# Mutating a minibinder against a MafI family immunity protein

The target is a MafI family immunity protein from the Telluria group, possibly a single domain of it.

Target sequence: MLLEKAQDLLSPEVFQEHEITLTQMADFIEHNELGLAFVWLKSIAEESQWDSVELLNTLLLAAENMNRTDDGNALRQRLRELA

Starting binder sequence: RAVLITVDPDTGELEVEPDKNDTDKTYTNITVEQDPDDKLKFTLTYDGPPATVSAYQKVKSGDEEVEVETKGPNEYVVGNLKPGAIYYAQIRNQ

Here is the predicted structure of the unmutated complex.
Amino acid sequence: MLLEKAQDLLSPEVFQEHEITLTQMADFIEHNELGLAFVWLKSIAEESQWDSVELLNTLLLAAENMNRTDDGNALRQRLRELA
Amino acid sequence: RAVLITVDPDTGELEVEPDKNDTDKTYTNITVEQDPDDKLKFTLTYDGPPATVSAYQKVKSGDEEVEVETKGPNEYVVGNLKPGAIYYAQIRNQ
């Protein structure tokens, strides 16, 4: 699952820093509230790991699968900035 | 199922981000409408069986549960919204 793959790309430091938010994400995923899970994960990335090309590409694929066009556009723009 | 609601900090208008997960066939036709007489209040409605409905304000220090008033079957009201705040509501099977 793309959201879980993206979560696995967080560094150990970022994971520990955002433990409460990640616990919420697990609850959202368990209840099939994937839009909330995406928004929470993207916020962690924005705050703490916004330069990780592999993470951003995985989030972009997730946004595309979920038809989150505005998020996809923002992620593409950030990926262009890092190229 | 869930919805994310952002309250515009300048106008108080609601931006509603629907859950685009099409696989949930239990809770459908989910709507969030700002109250015509109170910009700081919205009504959540849906089609489906009885649910546990909860709402929260997203806060950096830990989300805060907000009061949800039932107005009838599948109809719930959340008031006292704060301009600039982010809320989410969850509709979960009992």
């Amino acid at each position: 699952m793309l959201l879980e793959k993206a979560q696995d790309l967080l560094s150990p430091e970022v994971f520990q820093e955002h433990e409460i938010t990640l616990t919420q994400m697990a609850d959202f995923i368990e209840h099939n509230e994937l839009g909330l899970a995406f928004v929470w994960l993207k916020s962690i990335a924005e705050e703490s790991q916004w330069d990780s090309v592999e993470l951003l590409n995985t989030l972009l694929l997730a946004a595309e699968n979920m038809n989150r066009t505005d998020d996809g556009n923002a992620l593409r723009q950030r990926l262009r900035e890092l190229a | 199922r869930a919805v994310l609601i952002t309250v515009d900090p300048d106008t108080g208008e609601l931006e509603v981000e629907p859950d685009k997960n099409d696989t949930d066939k239990t809770y459908t036709n989910i709507t969030v409408e700002q109250d015509p007489d109170d910009k700081l209040k919205f009504t959540l409605t849906y089609d489906g069986p009885p649910a546990t409905v909860s709402a929260y304000q997203k806060v950096k220090s830990g989300d805060e549960e907000v009061e949800v008033e039932t107005k009838g079957p599948n109809e719930y009201v959340v008031g006292n919204l704060k301009p600039g705040a982010i809320y989410y509501a969850q509709i979960r099977n009992q």

All structures and binding effects here are predicted; none is measured.

1. The binder takes R to P at position 1, Y to W at 56 and S to K at 61, and the predicted effect on binding is neutral. Position 1 only grazes the target's E33 before and after, and neither 56 nor 61 makes a lasting contact. The starting design remains the running best.

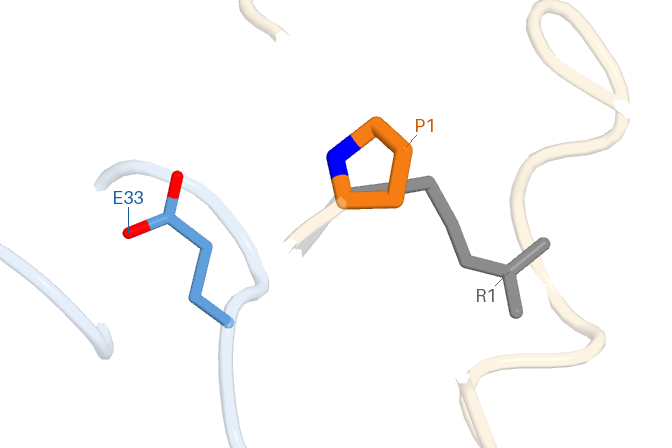
R to P at position 1 beside target E33, with the old side chain gray, the new one orange and target residues blue. The close-ups each come from a single predicted structure, whose polar contacts are dashed; some don't hold up in repeat predictions, and the text doesn't count them.

2. Y to W at position 56, S to K at 61 and D to F at 63 are together expected to improve binding greatly. The pose shifts, and position 63 trades a hydrogen bond to target Q24 for packing against T21, V39, W40 and S43. The binder's W56 now lies against target F28 and W40, and its K61 forms a salt bridge with target E17. Covering this largely nonpolar patch with aromatic rings probably drives the gain. All three mutations carry forward.

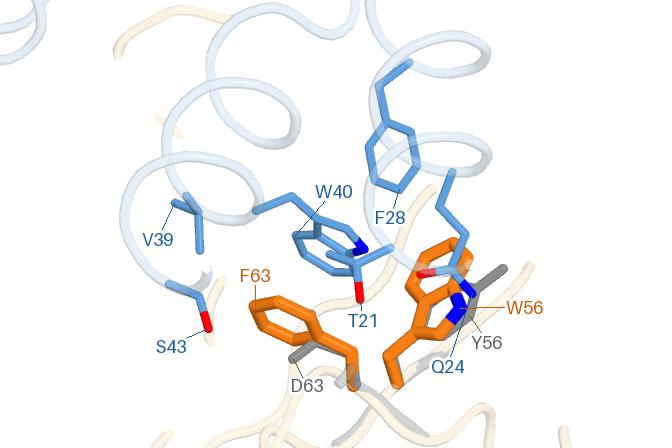
D to F at 63 and Y to W at 56 near target F28, V39 and W40, with the old binder laid onto the new pose.

3. Changing K to P at position 60 and Q to Y at 90 sharply decreases the binder's predicted affinity. Loop position 60 stays at the fringe of target E47, while strand position 90 adds target F28 to its contacts with E33 and L36. This design alone cannot apportion the loss between the two mutations.

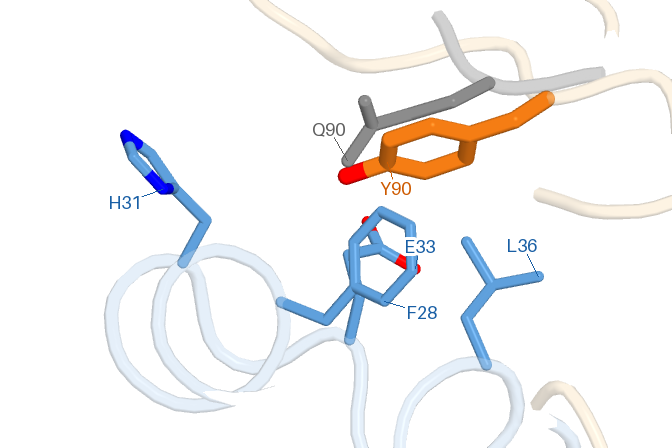
Q to Y at 90, with target F28, H31, E33 and L36.

4. With L to F at position 4, the design is predicted to bind more weakly than the running best. The leucine has no stable contact, and the ring only brushes target L36, V39 and R68. The cost may be indirect, since binder D19 leaves target G35 and sits near the like-charged E33.

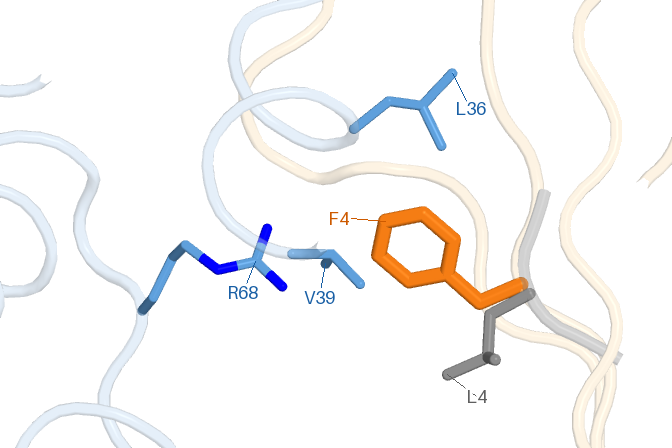
L to F at 4, with target L36, V39 and R68.

5. The computed effect of Q to Y at position 90 alone is strongly negative, so this mutation could account for design 3. The tyrosine again reaches target F28 as well as E33 and L36, and binder D19 again loses target G35. The ring may be too bulky here, though the contacts do not explain so large a loss.

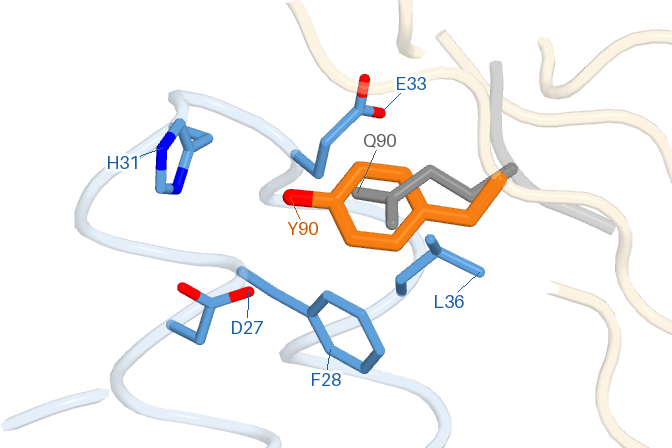
Q to Y at 90, with target D27, F28, H31, E33 and L36.

6. K to F at position 58 with F to R at 63 is expected to weaken binding greatly. Position 58 gives up a hydrogen bond to target S43 and a salt bridge to E47 for contact with W40. In a shifted pose, binder R63 meets only target Q24, and binder W56 loses both aromatic partners. A ring at 58 apparently cannot make up for these losses.

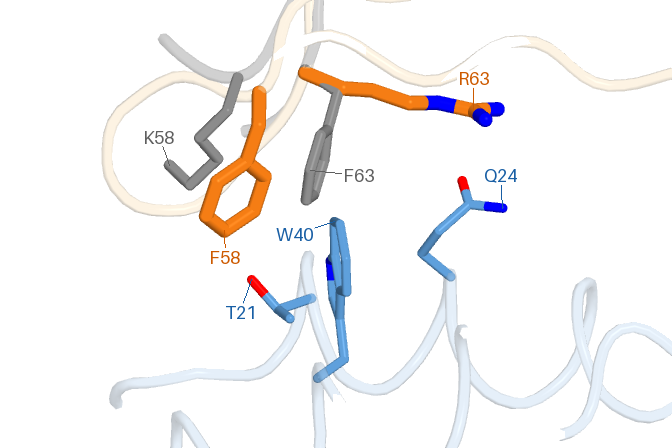
F to R at 63 and K to F at 58 near target T21, Q24 and W40, with the old binder laid onto the new pose.

7. Changing N to H at position 21 and Y to D at 88 greatly lowers the modelled affinity. Position 21 loses its hydrogen bonds to target R68 and the M66 backbone, and the pose moves. Binder D88 touches target F28 and hydrogen-bonds to W40, but no longer covers L36 and V39, a surface ill suited to a carboxylate. Either mutation could be responsible.

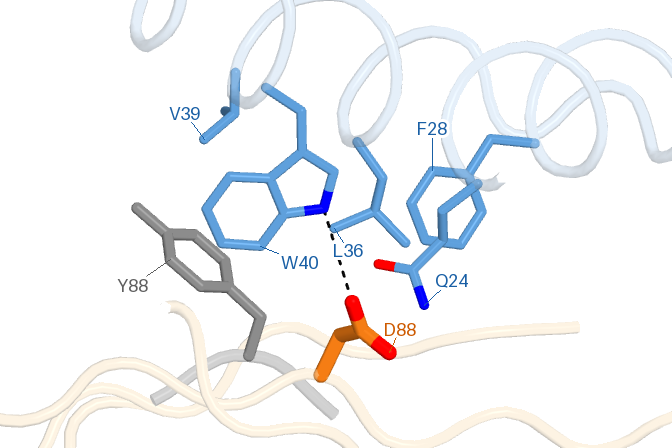
Y to D at 88, with target Q24, F28, L36, V39 and W40.

8. With Y to P at position 88, predicted binding is weaker than for the running best. Of the tyrosine's target partners L36, V39 and W40, proline keeps only W40. It covers less surface and, lacking a backbone NH, may also disturb the strand.

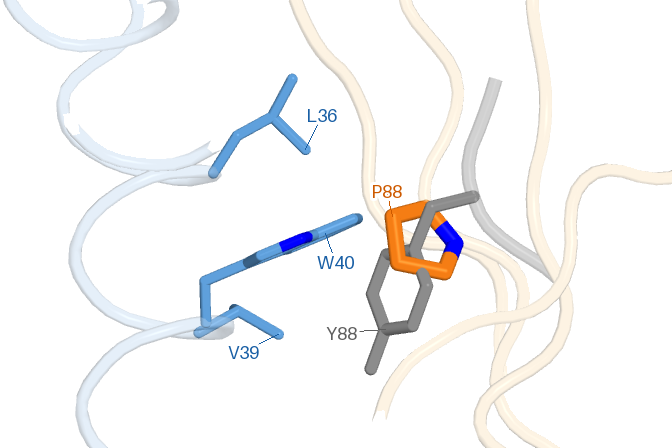
Y to P at 88, with target L36, V39 and W40.

9. The predicted effect of D to S at position 22 with E to K at 64 is positive. Loop position 22, previously without a stable partner, now hydrogen-bonds to target E33, while 64 stays out of contact. The new bond is a plausible cause, though a less negative binder may also suit this acidic target. Both mutations join the running best.

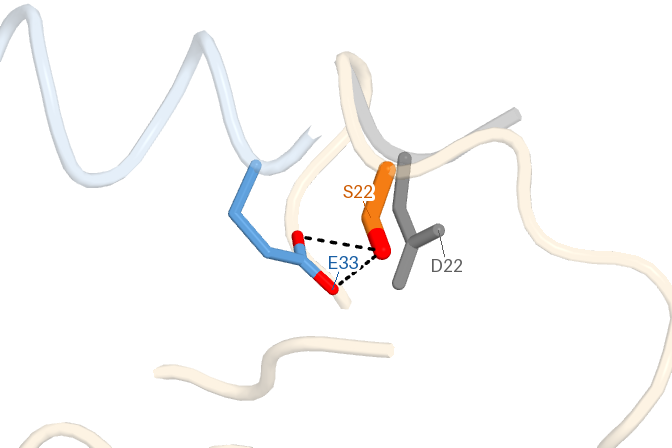
D to S at 22, with target E33.

10. T to S at position 23, Y to K at 88 and R to K at 92 are expected to weaken binding severely. Beforehand, binder T23 grazes target N32, Y88 covers the nonpolar patch, and R92 pairs with target D27 and rests on H31. The new design cannot be placed reliably, so its contacts are unknown. A charge at 88 is a reasonable suspect, but it is not tested alone.

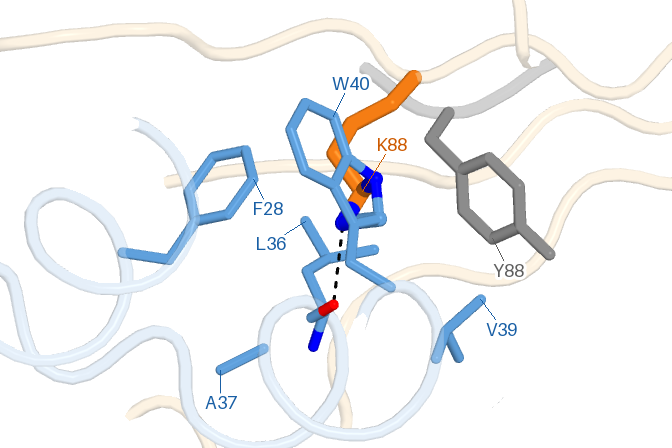
Y to K at 88, with target F28, L36, A37, V39 and W40.

11. Changing R to P at position 1, this time alone, increases the predicted affinity. A backbone hydrogen bond to target E33 gives way to a glancing contact, but binder K58, K61 and F63 pick up contacts with target E47, E17 and T21 respectively. The benefit may therefore come from a small adjustment across the interface. The proline is kept.

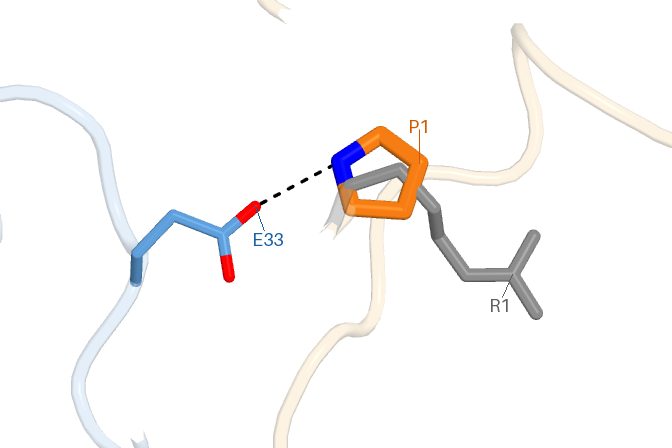
R to P at 1, with target E33.

12. With Y to F at position 88, the design and the running best are predicted to bind about equally. Either ring lies against target L36, V39 and W40, suggesting that the hydroxyl contributes little. The tyrosine stays.

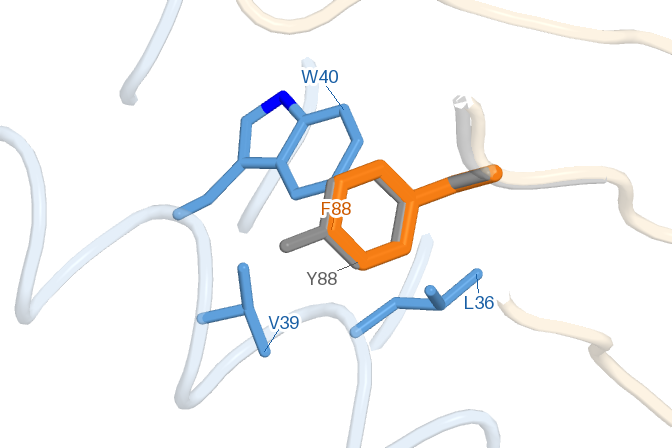
Y to F at 88, with target L36, V39 and W40.

13. The modelled effect of N to G at position 21 is negative. The asparagine nestles against target G35, M66 and R68, hydrogen-bonding to the latter two, whereas glycine only skims G35. Binder S22 also loses its bond to target E33, so the asparagine probably anchors this loop.

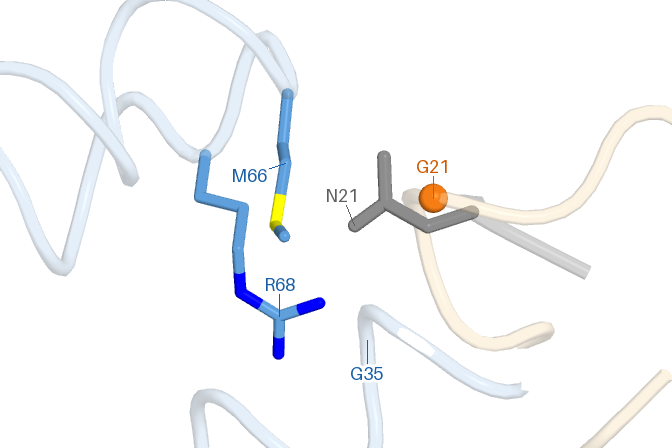
N to G at 21, with target G35, M66 and R68.

14. Reverting P to R at position 1, S to D at 22 and K to S at 61 is expected to weaken binding greatly. Binder R1 regains its backbone bond to target E33, but D22 replaces a hydrogen bond to that glutamate with a nearby like charge. Position 61 swaps its salt bridge with target E17 for a hydrogen bond to E47, which loses its links to binder K58 and G62. All three reversions may contribute.

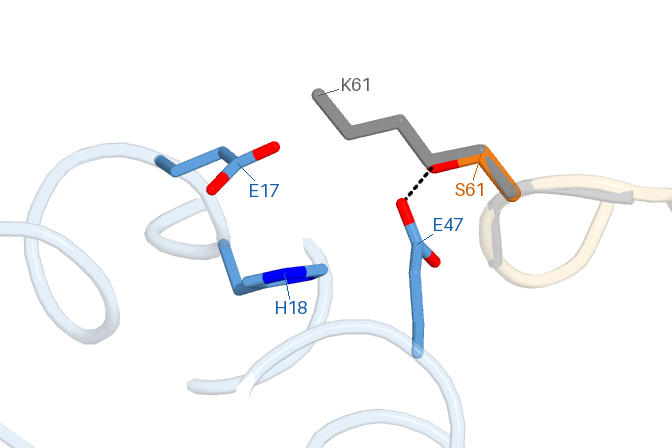
K to S at 61, with target E17, H18 and E47.

15. Changing F to L at position 63 and Y to M at 88 sharply decreases the computed affinity. Both original rings press against target V39 and W40, and without them no dependable binding mode emerges. The replacements are still nonpolar, so ring size or shape probably matters at one or both positions.

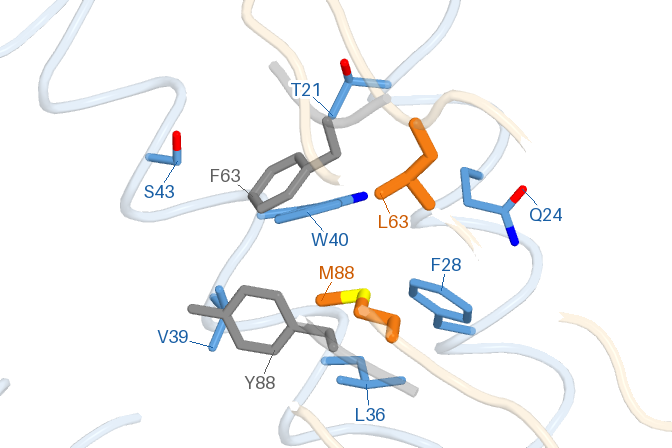
F to L at 63 and Y to M at 88, with target residues including T21, L36, V39 and W40.

16. With K to R at position 20, predicted binding is about the same as for the running best. Both loop residues hydrogen-bond to the backbone of target N67 and lie against R68, so either long, basic side chain seems to serve. The lysine stays.

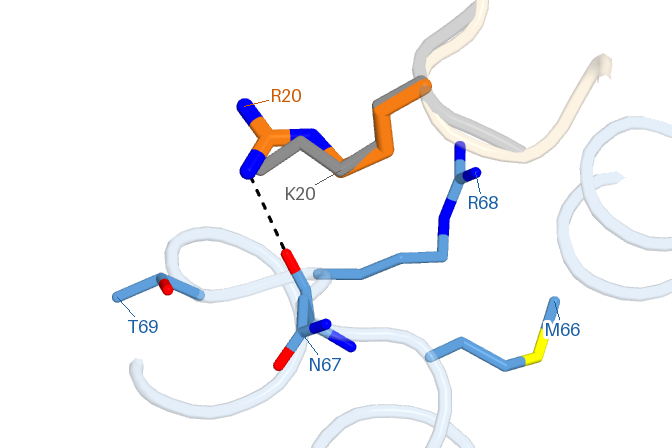
K to R at 20, with target M66, N67, R68 and T69.

The overall best is design 11, predicted to bind far better than the start, with a confidently modelled interface. Its new residues are P1, S22, W56, K61, F63 and K64.

Final binder sequence: PAVLITVDPDTGELEVEPDKNSTDKTYTNITVEQDPDDKLKFTLTYDGPPATVSAWQKVKKGFKEVEVETKGPNEYVVGNLKPGAIYYAQIRNQ

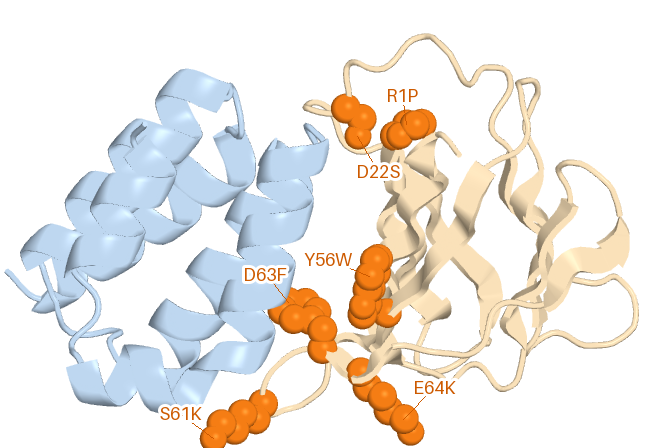
The final complex, with the target pale blue, the binder pale orange and side chains that differ from the start as orange spheres.

The predictions favor a binder that lays aromatic rings at positions 56, 63 and 88 over the target's helical patch of F28, L36, V39 and W40, with Y or F serving equally at 88. Around that core they favor basic residues facing acids: binder K58, K61 and R92 pair with target E47, E17 and D27. In the binder's loop, D19 pairs with target R68, K or R suits position 20, and N21 and S22 supply hydrogen bonds. Proline is preferred to arginine at position 1 in this setting.

The predictions disfavor added bulk in the form of F at 4 or Y at 90, as well as proline at 88 and glycine at 21. On the less direct evidence of combined mutations, they also argue against charges at 63 or 88, replacing both of those rings with aliphatic side chains, and an acidic residue beside the target's E33.